# Shaping a minibinder against a Verrucomicrobiota aspartyl protease

The target is an aspartyl protease from Verrucomicrobiota, possibly a single domain: MNTDKDSAAKPQPERGHSCPQQRASDPMTTRIRVQNWLDAELIAVGSRKEKPRAVEIDALVDTGAVKFYLKSSVIRQLGLRPIGEIKSRTMSDRAEMRKVFSPVSLEIQGRTGRFDVVEVPDSIPNIVGQIPLEDMDWVVDCRNQKLIPNPEHKHGELSDEF

The starting design is a 70-residue minibinder: QDIMKELVKLIVRLAPKTDPSDLRDRFKELLDSGEFQEIIKQFGGSFSPNQIRAWFWAIFEEILDSMKDR

Two binder helices form the interface. On helix 1, M4, K5, V8 and V12 cover a target patch that includes W37, E41 and V45, while D2, just before the helix, forms a salt bridge with target R114. Helix 4 rests on the target's L38, L42 and I83, and its E61, E62 and D65 all pair with target R81.

Every structure and outcome here is computed, and none comes from an assay. Each step makes substitutions in the parent, the best binder so far, and is compared with it.

## Step 1

Does W55F hurt or help binding to the target?

Prediction: It hurts. The parent's W55, on helix 4, packs against target I83, but the variant has no reliable pose. Phenylalanine's smaller ring may cover too little surface. The parent stays.

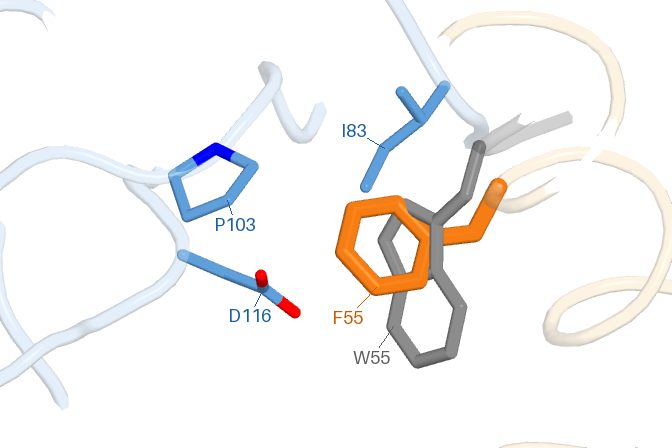
W55F beside target I83, P103 and D116, with the old side chain gray, the new one orange and target residues blue. In every panel, a dashed line is a polar contact in that particular model; the discussion ignores those that don't recur across predictions.

## Step 2

Do D2N, W55Q and I63L help or harm binding?

Prediction: They harm it greatly and are dropped. No convincing pose emerges. The substitutions remove the charge facing target R114, put a polar group against target I83 and reshape the side chain touching target L42. Any could contribute.

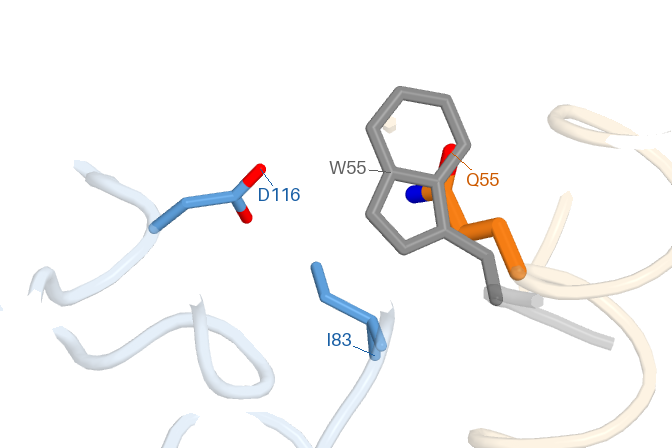
W55Q near target I83 and D116, with the variant laid onto the parent's pose.

## Step 3

After Q1R, A54D and D65N, does the binder bind more or less avidly?

Prediction: Less avidly, it seems, with an uncertain pose, so the parent stays. Binder Q1 has no steady contact to lose. Likelier causes are the new charge at 54, beside the target's nonpolar I83, and the missing charge at 65, opposite target R81.

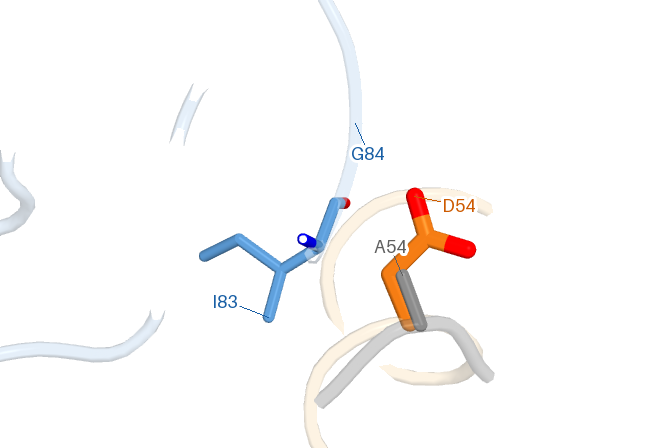
A54D near target I83 and G84.

## Step 4

Do D2E, E62D and D69N hurt or help?

Prediction: They hurt badly and are discarded. The parent's D2 pairs with target R114, its E62 pairs with target R53 and R81, and its D69 makes no steady contact. Positions 2 and 62 stay acidic, so altered reach may matter, but no dependable pose shows how.

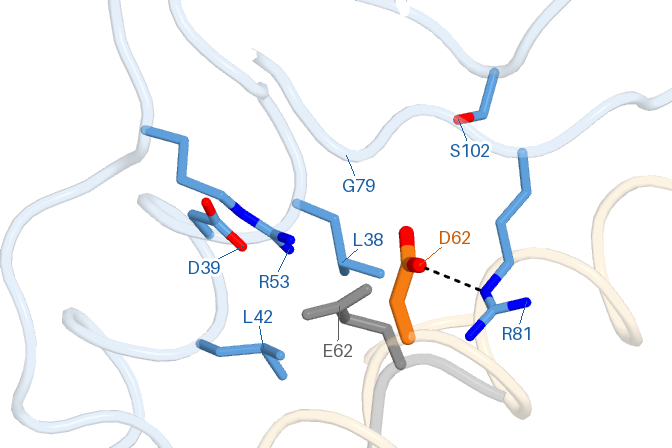
E62D among target L38, D39, L42, R53 and R81.

## Step 5

Is binding helped or harmed by M4S, A54I and E61S?

Prediction: Harmed, severely, so the parent stays. The variant cannot be placed with confidence. Serine probably cannot match methionine's packing on target W37, P103 and R114. The set also adds bulk beside target I83 and removes an acid facing target R81, so the cause is unresolved.

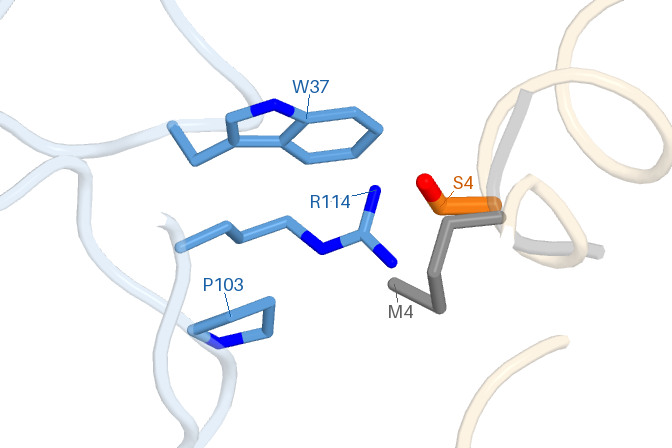
M4S near target W37, P103 and R114, with the variant overlaid on the parent's pose.

## Step 6

After D2Q, V8E and E61T, is binding more or less avid?

Prediction: Far less avid, with no settled pose, and the set is dropped. V8E puts a charge where valine packs on target W37, plausibly a poor fit. The other substitutions remove acids that pair with target R114 and R81.

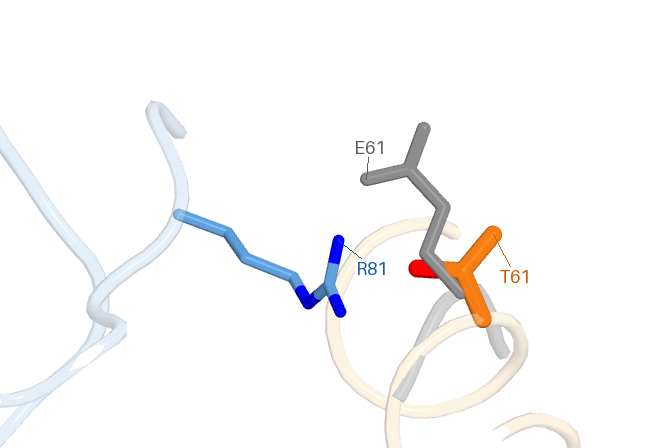
E61T beside target R81, with the variant laid onto the parent's pose.

## Step 7

Do K5E, D65N and R70F hurt or help binding?

Prediction: They hurt greatly, and the parent stays. No reliable pose forms. The parent's K5 lies against target W37 and E41, where glutamate may be repelled, and D65N removes an acid facing target R81. R70F takes a like charge away from target K49, but any benefit is hidden.

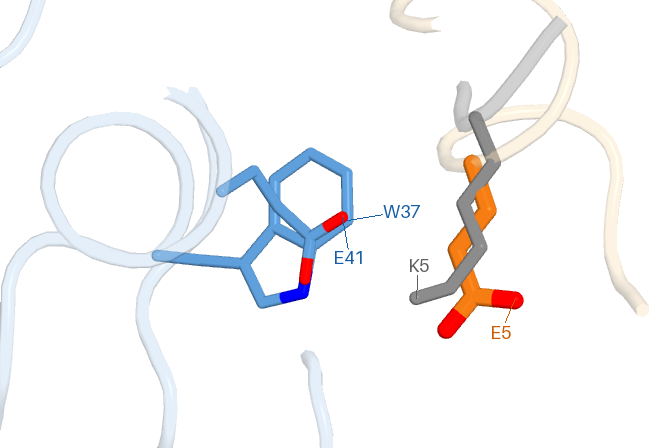
K5E beside target W37 and E41.

## Step 8

Do Q1S, V8I and A58V help or harm binding?

Prediction: They help, and this variant becomes the parent. Binder V8 touches only target W37, whereas isoleucine also reaches L38, E41 and V45, although binder V12 loses V45. Position 58 still packs on target R81, and position 1 remains free. Fuller nonpolar packing is a plausible explanation, though no substitution is tested alone.

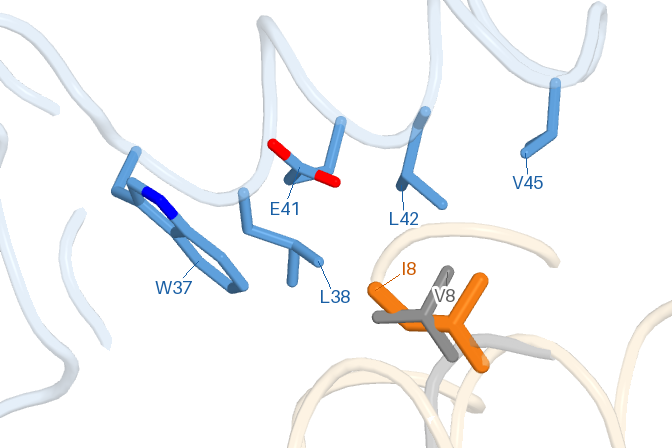
V8I among target W37, L38, E41, L42 and V45.

## Step 9

After E29R, A54V and R70Q, does the binder bind more or less avidly?

Prediction: Apparently neither, so the parent stays. Position 29, on helix 2, stays off the interface, and valine at 54 packs on target I83 as alanine does. Position 70 trades a glancing contact with target E50 for a hydrogen bond to target K49, while binder E62 loses a salt bridge to target R48. These changes may offset each other.

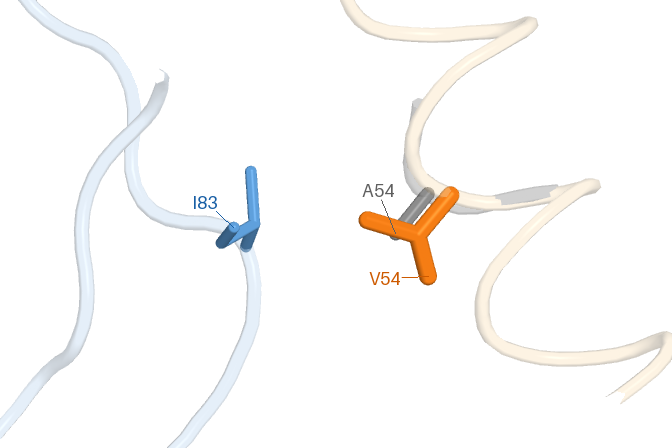
A54V beside target I83.

## Step 10

Do I3P, E61A and E62S hurt or help?

Prediction: They help, and all three carry forward. Position 3 stays out of contact, and alanine at 61 keeps the packing on target R81. Serine at 62 only grazes target L38 and L42, giving up salt bridges to target R48, R53 and R81 but also removing a like charge near target D39.

The pose shifts. Binder K5 gains a salt bridge to target E41, and binder V12 and W55 reach target V45 and L38, while packing on target I83 and some other contacts lapse. The new seating may outweigh the lost salt bridges.

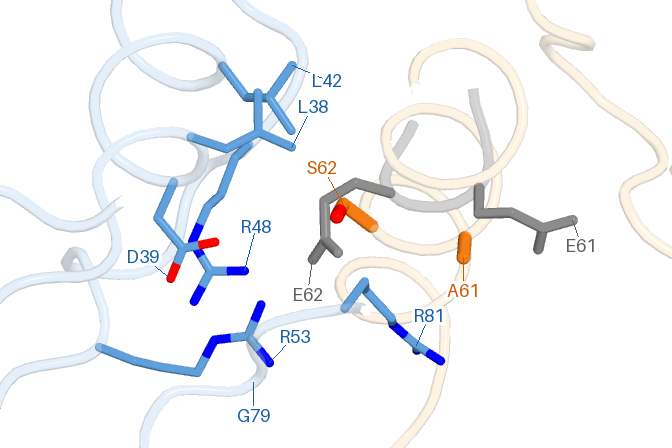
E62S and E61A near target L38, D39, L42, R48, R53 and R81.

## Step 11

Is binding helped or harmed by K5R, V58I and D65R?

Prediction: Harmed, greatly, so the parent stays. Arginine at 5 keeps the salt bridge to target E41 but nears target R114, and position 58 still packs on target R81. D65R replaces salt bridges to target R53 and R81 with a like charge beside R81, which makes it the likeliest cause.

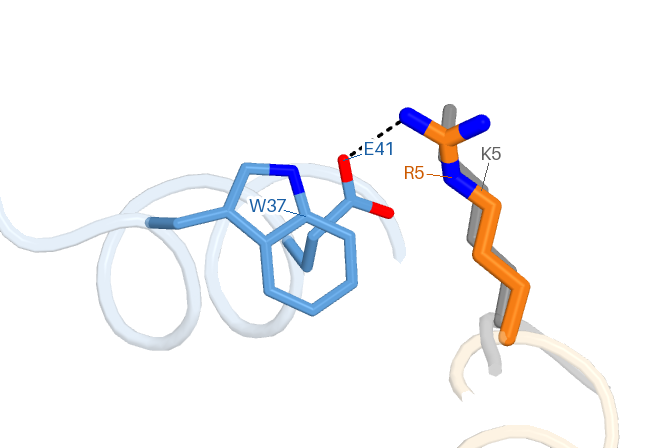
K5R beside target W37 and E41.

## Step 12

After D2N, I8M and D65F, is binding more or less avid?

Prediction: Far less avid, and the set is discarded. The pose is unresolved. Losing the acids that pair with target R114, R53 and R81 may explain this, though flexible methionine could also fit target W37 and L38 less snugly than isoleucine.

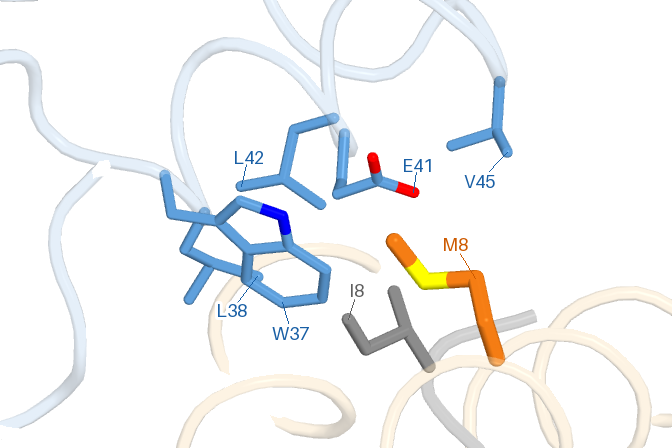
I8M among target W37, L38, E41, L42 and V45.

## Step 13

Do D2E, M4R and K5R hurt or help binding?

Prediction: They hurt, and the parent stays. Glutamate at 2 keeps the salt bridge to target R114, and arginine at 4 gains one to target D116. Both new arginines lie near R114, however, suggesting repulsion. Binder I8 also loses target W37, and binder W55 loses target L38 and P103.

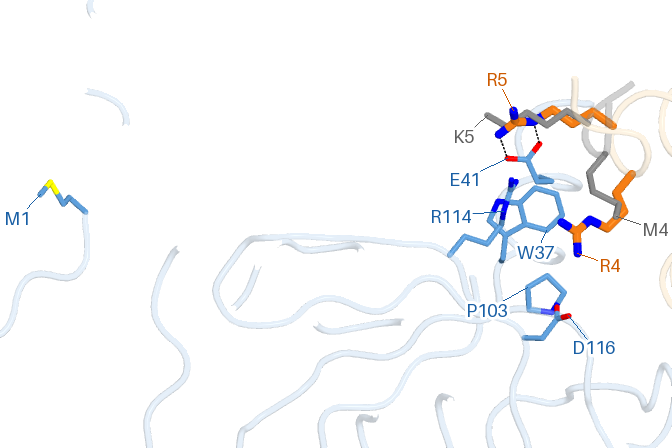
K5R and M4R near target W37, E41, R114 and D116.

## Step 14

Does M4R alone help or harm binding?

Prediction: It harms binding and is dropped. Like methionine, arginine packs on target W37, but it brings positive charge near target R114. Binder I8 and W55 again shift off target W37 and L38 toward other partners. This substitution could therefore account for much of the previous step's loss.

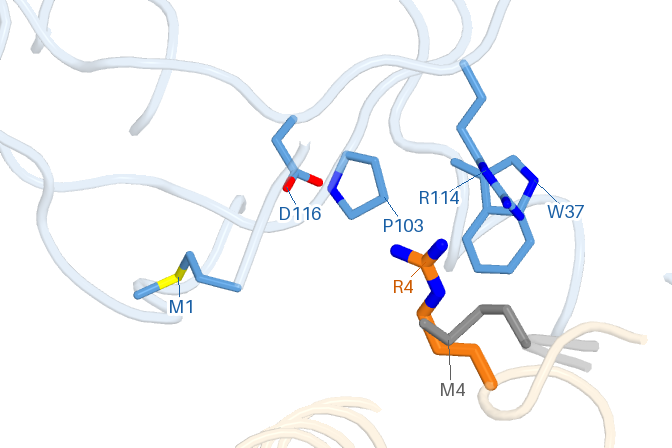
M4R near target W37, P103, R114 and D116.

## Step 15

After D69A, does the binder bind more or less avidly?

Prediction: Much more avidly, it seems, and this becomes the parent. Aspartate at 69, at the end of helix 4, has no steady contact, whereas alanine packs on target E50. Binder R70 gains a salt bridge to E50, and binder D65 now packs on target R53. Removing a negative charge probably lets the helix settle against the loop carrying E50.

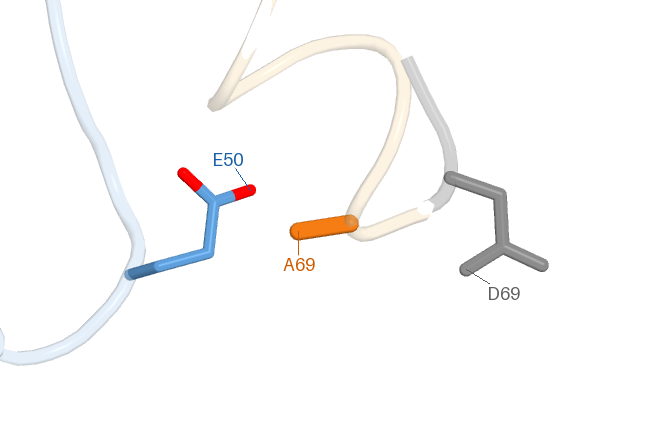
D69A beside target E50.

## Step 16

Does S66A hurt or help?

Prediction: It hurts, so serine stays. Alanine packs on target R48 but lacks the hydroxyl that hydrogen-bonds to target E50. Binder A69 and D65 also lose their packing on target E50 and R53, suggesting that this bond steadies the helix end.

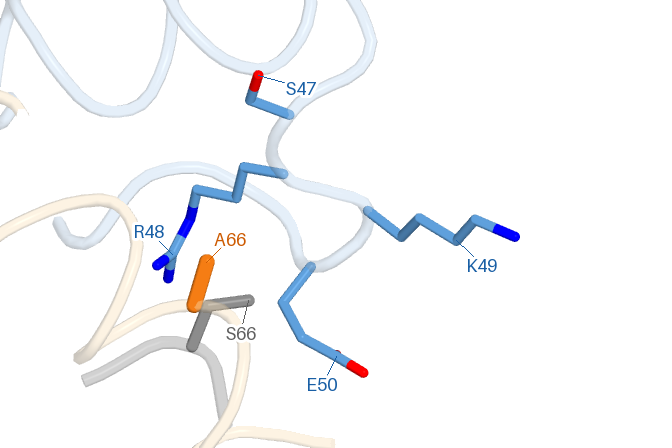
S66A beside target S47, R48, K49 and E50.

## Step 17

Do D2N, K5Y and V12I help or harm binding?

Prediction: They harm it severely and are discarded. No credible pose remains. The first two remove the charges that pair with target R114 and E41, possibly loosening helix 1, while V12I adds bulk against target V45 and S47.

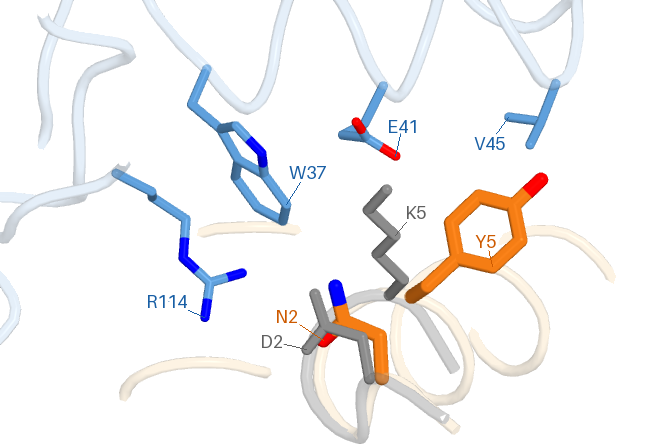
K5Y and D2N near target W37, E41, V45 and R114.

## Step 18

After K5L, Q42K and K68A, is binding more or less avid?

Prediction: Less avid, so the parent stays. Binder positions 42 and 68 make no steady contact before or after. Leucine at 5 still packs on target W37 and E41 but cannot form the salt bridge, the likeliest cost. Binder W55 also loses target L38 and P103.

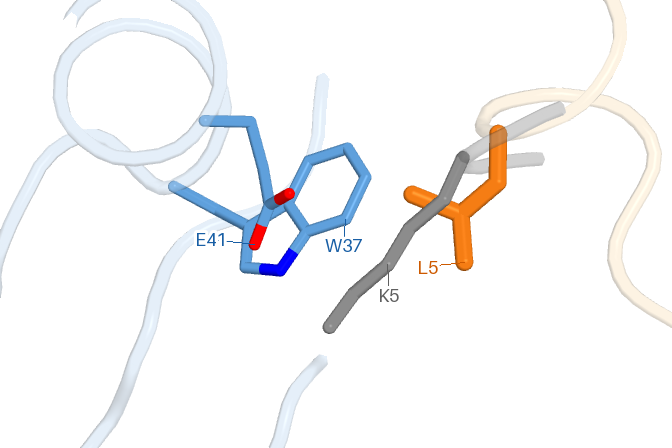
K5L beside target W37 and E41.

## Step 19

Do I8L, W55V and S62W hurt or help binding?

Prediction: They hurt greatly and are dropped. The variant has no trustworthy pose. All three positions border target L38, where leucine changes the packing shape, valine may leave a gap and tryptophan may crowd the space that serine occupies.

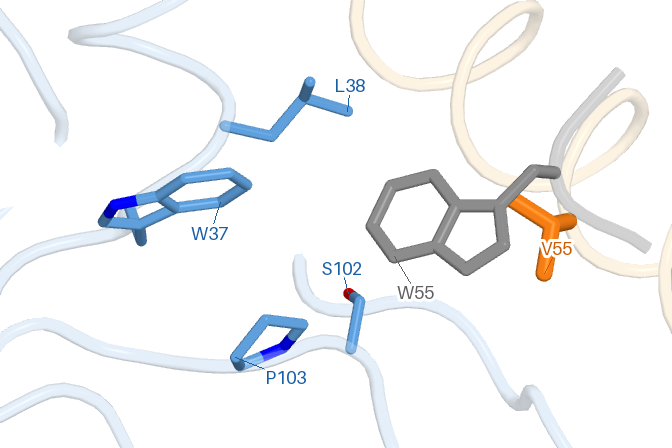
W55V near target W37, L38, S102 and P103, with the variant overlaid on the parent's pose.

## What does this target want from a binder?

The best design comes from step 15 and carries Q1S, I3P, V8I, A58V, E61A, E62S and D69A. It has a confidently modelled interface and is predicted to bind far better than the start.

Final sequence: SDPMKELIKLIVRLAPKTDPSDLRDRFKELLDSGEFQEIIKQFGGSFSPNQIRAWFWVIFASILDSMKAR

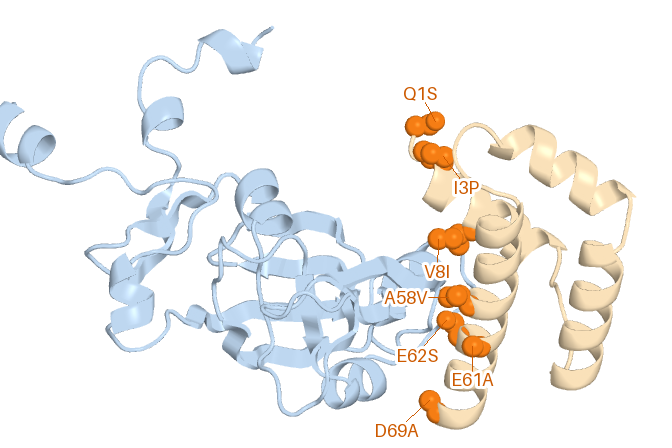
The final complex, with the target pale blue, the binder pale orange and side chains that differ from the start shown as orange spheres.

The predictions favor a nonpolar core, with binder M4, I8, V12, W55 and I59 covering target W37, L38, V45 and P103. Small or modest side chains suit binder positions 58 and 61, against target R81, and position 62, beside target L38.

Around that core, they favor matched charges: binder D2 with target R114, K5 with target E41, and D65 with target R53 and R81. At target E50, they favor a hydroxyl at binder position 66 and a small uncharged residue at 69, with binder R70 supplying a salt bridge.

Single substitutions argue against phenylalanine at 55, arginine at 4, alanine at 66 and aspartate at 69. Grouped substitutions suggest, less firmly, avoiding a charge at 8 or the loss of charge at 2, 5 or 65. More salt bridges are not always favored, since the predicted binding improves in a step that gives up several at position 62.